Client: The target is a DUF5648 domain-containing protein from Bdelloidea.

Target sequence: MWEYLGWKFGNEFKNRVHFLFVQMIMLYLGRLIPLYRYTRGYYDHLYTTNGQEIGTTTQGAIGRYGYKYQGVVGQIYDSAGPQPSFTLPFYRYLNILNGQHLYTSNWREIGTNRTGVVIKNWMYEENVGYLYPMSQPNTYPLYHYYHVNQSAHFYTTSIQEIGTTTPGAIGKVGYQYEGIAGYIL

Starting minibinder: MTIDEFMAQLEADPDVAPLELSVARQLRENNAHLPDAELIAITARAVRNLGARRKIDERWDREGR

The predicted pose of the binder on its target:
Amino acid sequence: MWEYLGWKFGNEFKNRVHFLFVQMIMLYLGRLIPLYRYTRGYYDHLYTTNGQEIGTTTQGAIGRYGYKYQGVVGQIYDSAGPQPSFTLPFYRYLNILNGQHLYTSNWREIGTNRTGVVIKNWMYEENVGYLYPMSQPNTYPLYHYYHVNQSAHFYTTSIQEIGTTTPGAIGKVGYQYEGIAGYIL
Amino acid sequence: MTIDEFMAQLEADPDVAPLELSVARQLRENNAHLPDAELIAITARAVRNLGARRKIDERWDREGR
Repeated sequence: MWEYLGWKFGNEFKNRVHFLFVQMIMLYLGRLIPLYRYTRGYYDHLYTTNGQEIGTTTQGAIGRYGYKYQGVVGQIYDSAGPQPSFTLPFYRYLNILNGQHLYTSNWREIGTNRTGVVIKNWMYEENVGYLYPMSQPNTYPLYHYYHVNQSAHFYTTSIQEIGTTTPGAIGKVGYQYEGIAGYIL
Repeated sequence: MTIDEFMAQLEADPDVAPLELSVARQLRENNAHLPDAELIAITARAVRNLGARRKIDERWDREGR
């Protein structure tokens, strides 16, 4: 009788430990979602985790503002809900004079993380999710490029798209390597 | 035209949204050292760009929602 009750009690304890473990994982790991990339030519790219913002995720289709869907850059943590403690927001800024976008996890580089505040022609819009500032297991660098004459920012995990990660070197389409913006999945 | 006269036109214009007015005011404050012609040019460009984007959003909300 006691061995039978002990078995039943042990199973309920094991189930509660598994539930608590799953809850801890959900609190620390967060939810991964696609980071979509869109283009308006070679020198205007938009990144978003909101699949409704441009209105299409069909390859090559054109949506809102004239943006053409190019695909998923990688996975980033959803801003809704918990995020891993080693992650930072990936802040999105709009240049209000030319419509270009800049992304950084270091909001102090621009000077604000308050929606609608404008610093030096950059208006903070929102974070697009959370990424790692430092390499983690199973993460990939998100390389950042800049075109000086077009004032355009470009982000990719694929070195082959631009063809260089040498500091200051100019690759394809005139993009100069700026460094790693963060690490994504 | 002076920057004050331009800002008054924006504030009186019913087609200018609150966000666009806010951005115009911030640009004026942040660039008070510039001559009025330059201030008008950058504020007009920003208001035009944001307004065009807002009208696209309004059309998308009406048609694509």

Consultant: The structures are predictions, and every outcome is computed from them rather than measured.

Client: What happens with V23K and L27G in the binder?

Consultant: This mutant is computed to be strongly unfavorable, so the starting design remains the baseline. Val23 and Leu27, on the binder's second helix, originally rest against target Val118 and Ile96, respectively. With the changes, no reliable binding arrangement emerges. Adding a charge and removing a side chain probably spoils this hydrophobic fit, though their effects can't be separated.

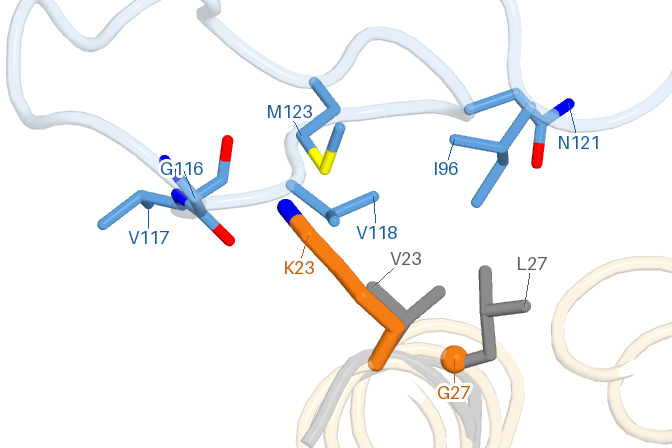
V23K and L27G on the baseline pose, with old side chains gray, new ones orange, and target residues, including Ile96 and Val118, blue. These views use one predicted model apiece and draw its polar contacts as dashes; some don't hold up in repeat predictions, and the text doesn't count them.

Client: What about I42K, on the third helix?

Consultant: It is computed to be favorable and becomes the baseline. Ile42 only grazes target Leu97, whereas Lys42 lies against it and hydrogen-bonds to target Asn121. Lysine seems to suit this mixed surface by offering both a hydrocarbon stem and a polar tip. Binder Arg53 also moves from target Tyr65 to Leu94.

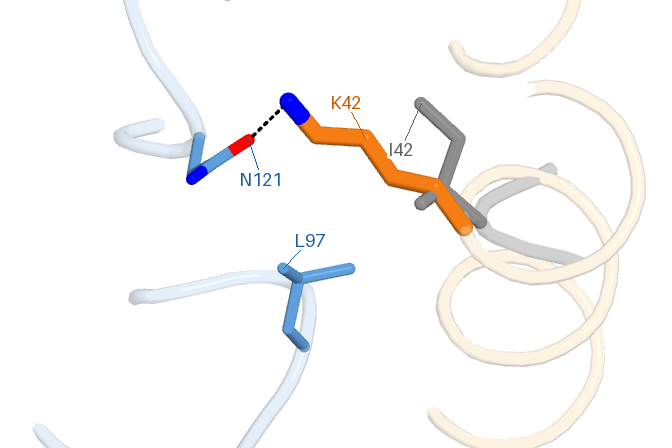
I42K beside target Leu97 and Asn121.

Client: How does N30E fare on the second helix?

Consultant: The change is computed to be favorable and is carried forward. Asn30 hydrogen-bonds to the backbone of target Val118; Glu30 instead bonds to the backbone of target Lys120 and leans on Ile119, so its longer reach may help. Elsewhere, binder Trp60 picks up target Ile54, and binder Arg53 returns from Leu94 to Tyr65, near the target's similarly charged Arg92.

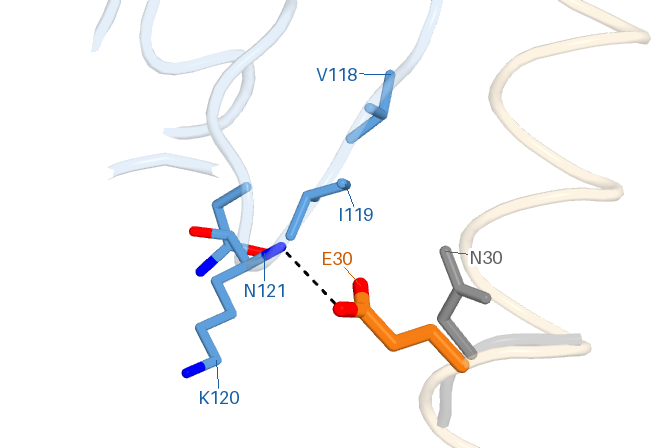
N30E with target Val118, Ile119 and Lys120.

Client: And L27I together with W60V?

Consultant: That pair is computed to be highly unfavorable, and the baseline stands. Leu27 normally meets target Ile96, while Trp60, on the third helix, spreads over target Ile54, Gly55, Gly63 and Arg64. The mutant can't be placed on the target with confidence. Valine probably cannot cover the same surface as tryptophan's broad ring, but isoleucine's different branching could also matter.

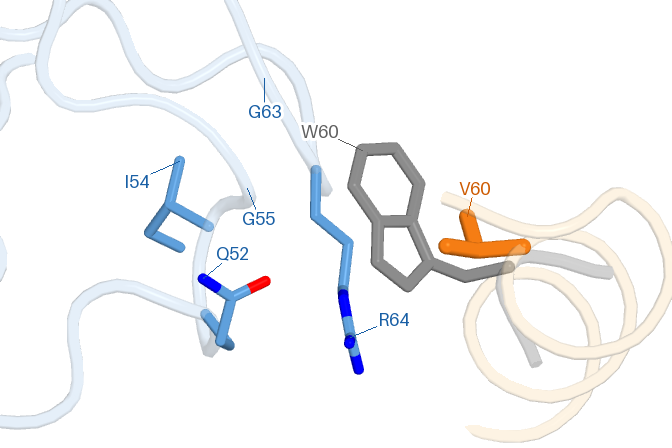
W60V on the baseline pose, near target Ile54, Gly55, Gly63 and Arg64.

Client: What does V23T do alone?

Consultant: It is computed to be strongly unfavorable and is dropped. Val23 sits against target Val118, but with threonine there is no convincing complex. The two side chains have nearly the same shape, with a hydroxyl replacing a methyl, which suggests that this spot needs to stay nonpolar.

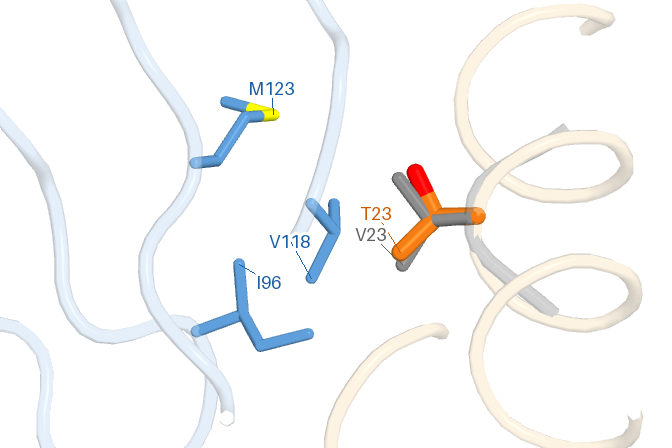
V23T on the baseline pose, with target Ile96, Val118 and Met123.

Client: How about N49L with I56T, both on the third helix?

Consultant: Together they are computed to be favorable, and both join the baseline. Asn49 hydrogen-bonds to the backbone of target Ile96 and Leu97; Leu49 gives that up to nestle against the target's Leu97 and Asn98. Thr56 touches target Tyr65, as Ile56 does. Binder Arg53 also leaves the vicinity of target Arg92, and binder Trp60 loses target Ile54. Better packing or less charge repulsion could explain the gain, but neither change can be credited alone.

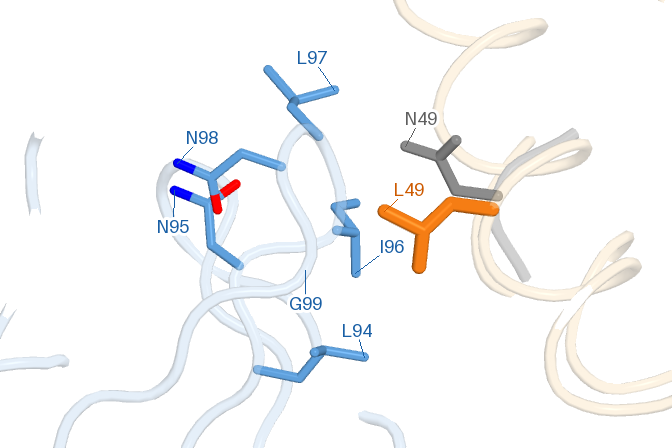
N49L beside target Ile96, Leu97 and Asn98.

Client: What comes of R45D and D61R on that same helix?

Consultant: This mutant is computed to be unfavorable, so neither change stays. Arg45 lies along target Leu97 and hydrogen-bonds to its backbone, while Asp45 hardly reaches Leu97 or neighboring Ile96. Asp61 only brushes target Arg64, and Arg61 finds no lasting partner. Lost packing at position 45 may be the cost, although a positive charge near Arg64 could contribute.

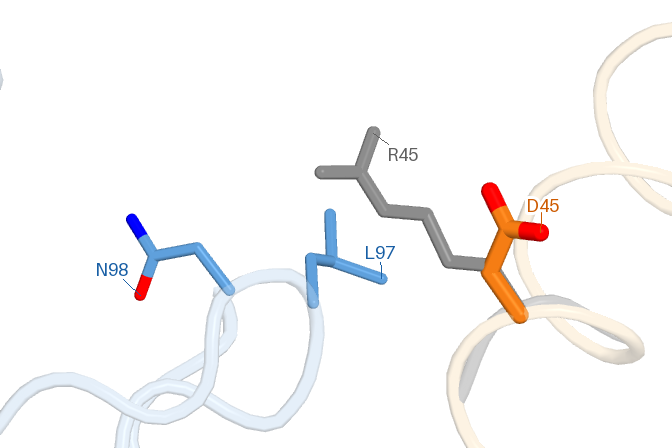
R45D with target Leu97 and Asn98.

Client: And R45V by itself?

Consultant: That is computed to be about neutral, and the baseline keeps arginine. Val45 loses the hydrogen bond to the backbone of target Leu97 but still presses against that residue. The hydrogen bond therefore looks dispensable, at least while the packing remains.

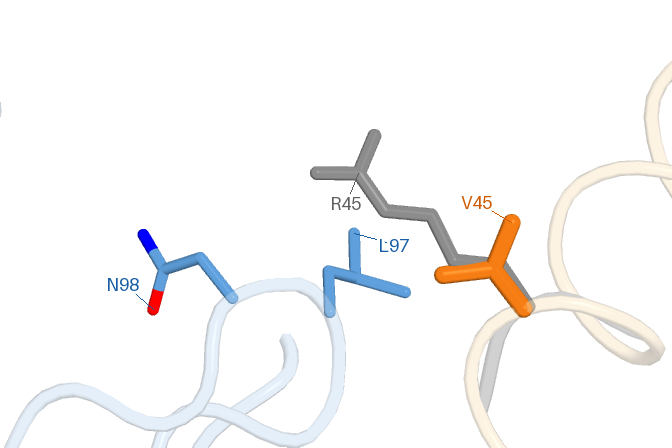
R45V with target Leu97 and Asn98.

Client: What if V23I is combined with E30A?

Consultant: The combination is computed to be very unfavorable and is set aside. The binder shifts, with Ile23 meeting target Ile96 and Met123 instead of Val118. Ala30 touches target Leu97, without glutamate's contacts to Ile119 and Lys120. Binder Gln26 stops packing against target Val118, while binder Leu50 reaches Met123. Extra bulk at 23, the missing hydrogen bond at 30, or both may unseat the second helix.

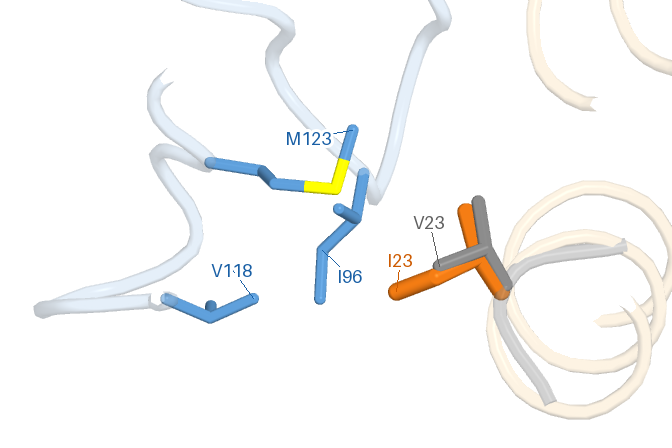
V23I near target Ile96, Val118 and Met123, with the old binder laid onto the new pose.

Client: What is the result for A46N?

Consultant: Computed to be strongly unfavorable, it leaves the baseline as it is. Ala46, on the third helix, sets its methyl against target Ile96, and the mutant has no dependable docking. A larger, polar amide is probably hard to accommodate against that hydrophobic side chain.

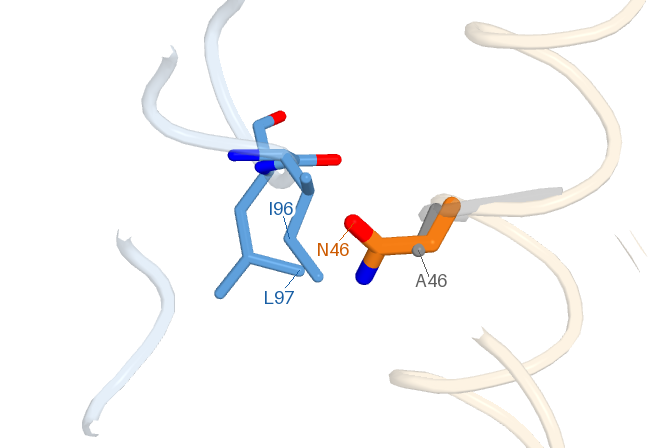
A46N on the baseline pose, beside target Ile96 and Leu97.

Client: And R53K, further along that helix?

Consultant: The swap is computed to make little difference, so Arg53 stays. Arginine rests on target Tyr65 and forms a salt bridge with target Glu125. Lysine loses the bridge but keeps the tyrosine contact and adds a hydrogen bond to it, which may compensate.

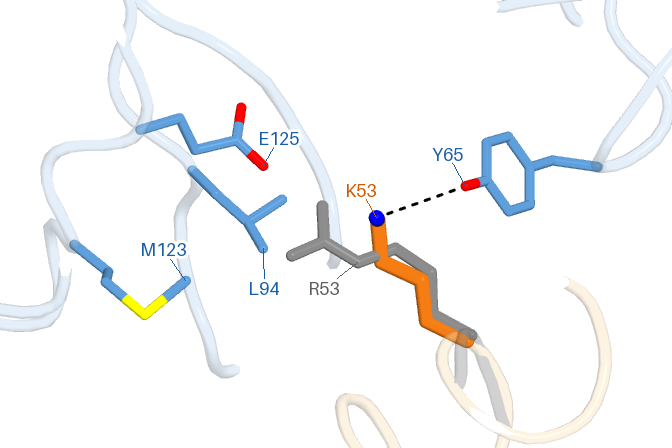
R53K with target Tyr65 and Glu125.

Client: How do L19D and L27Y fare on the second helix?

Consultant: They are computed to be highly unfavorable and are not kept. In the baseline, Leu19 contacts target Met123 and Leu27 contacts target Ile96; the mutant's position on the target is uncertain. A charge beside methionine or a bulky ring beside isoleucine could each disrupt this nonpolar patch.

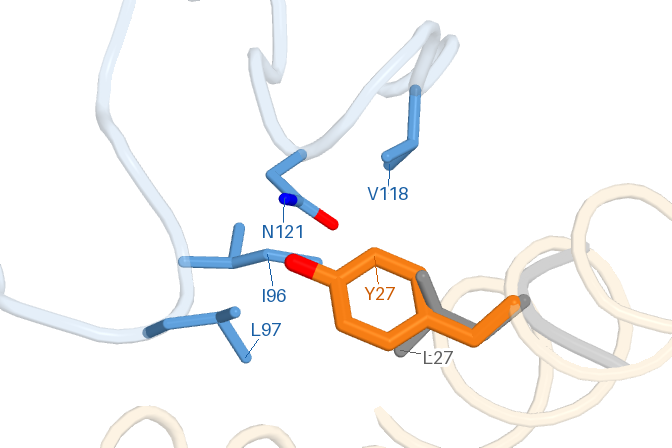
L27Y on the baseline pose, near target Ile96, Leu97 and Val118.

Client: What about L27M?

Consultant: This one is computed to be essentially neutral, and the baseline retains leucine. Methionine preserves the contact with target Ile96, though binder Lys42 loses its hydrogen bond to target Asn121. A flexible hydrophobic side chain of similar size appears to be an adequate substitute.

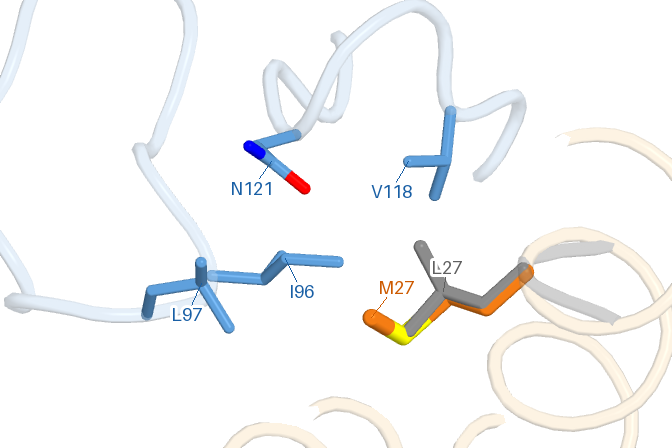
L27M with target Ile96 and Asn121.

Client: What does E30F do?

Consultant: It is computed to be very unfavorable, so Glu30 remains. Phenylalanine leans on target Lys120 but lacks glutamate's hydrogen bond to that residue's backbone and its contact with target Ile119. Binder Leu49 additionally touches target Gly99. The likely lesson is that packing alone doesn't replace a polar partner for this stretch of backbone.

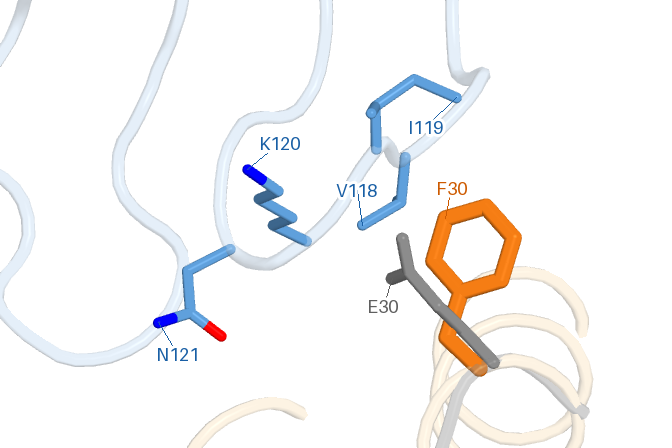
E30F beside target Ile119 and Lys120.

Client: How does T56E compare?

Consultant: Its effect is computed to be roughly neutral, and it isn't adopted. Glu56 keeps threonine's contact with target Tyr65, hydrogen-bonds to that residue's backbone and also lies against target Arg64. The contacts don't explain why these additions bring no gain.

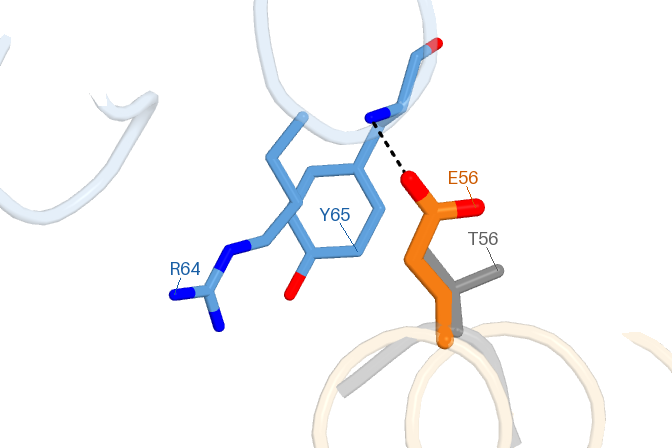
T56E with target Arg64 and Tyr65.

Client: And L27D with L49Y?

Consultant: The pair is computed to be strongly unfavorable, and the baseline holds. Leu27 covers target Ile96, and Leu49 meets target Leu97 and Asn98, whereas the mutant yields no trustworthy complex. Burying aspartate against isoleucine is probably costly, and tyrosine may crowd the target loop; either could be responsible.

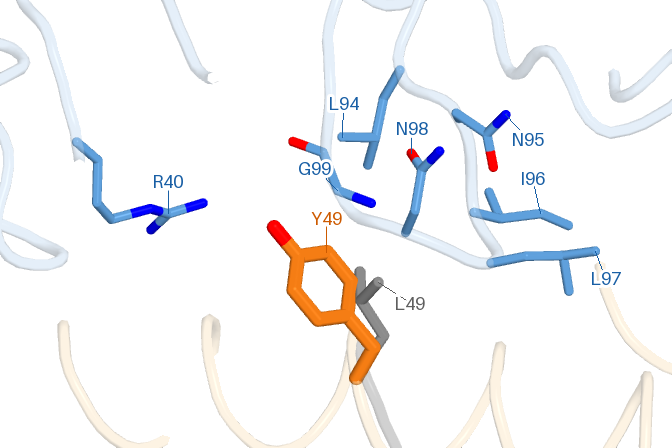
L49Y on the baseline pose, near target Ile96, Leu97 and Asn98.

Client: Which design is best overall?

Consultant: The one carrying I42K, N30E, N49L and I56T. It is computed to be far more favorable than the start, with a confidently predicted interface.

Its sequence: MTIDEFMAQLEADPDVAPLELSVARQLREENAHLPDAELIAKTARAVRLLGARRKTDERWDREGR

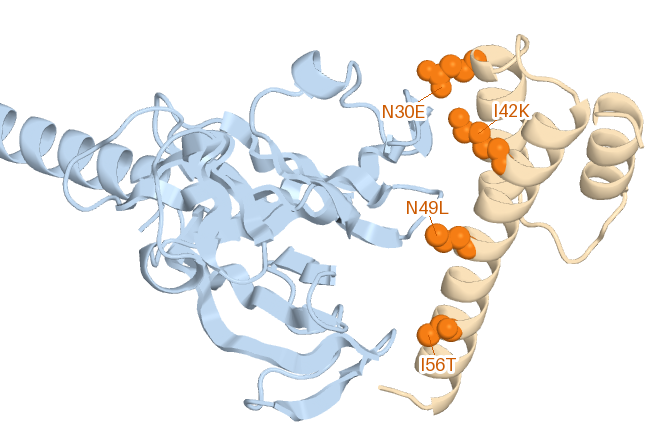
The whole final complex, with the target pale blue, the binder pale orange and the side chains that differ from the start as orange spheres.

Client: So what does this target want from a binder?

Consultant: The predictions favor a closely fitted nonpolar face over target Ile96, Leu97, Val118 and Met123. On the binder, that means valine at 23 and a small alanine at 46, each supported by a single change, plus leucine or methionine at 27. Leucines at 19 and 49 extend that face, though their evidence comes from paired changes.

Around it, the predictions favor polar side chains that reach the target: binder Glu30 to the backbone of Lys120, and binder Lys42 across Leu97 to Asn121. Binder Gln26 bonds to the backbone of target Gly116 and Val118, but is never varied.

At target Arg64 and Tyr65, the modelled interface uses binder Asp57, also unvaried, for a salt bridge and a hydrogen bond, with Trp60's broad ring alongside. Some binder positions are more forgiving: arginine or valine serves at 45, arginine or lysine at 53, and threonine or glutamate at 56.

The predictions disfavor polar side chains at 23 or 46 and phenylalanine at 30. With less certainty about individual blame, they also argue against glycine, isoleucine, tyrosine or aspartate at 27, aspartate at 19 or 45, and shrinking Trp60.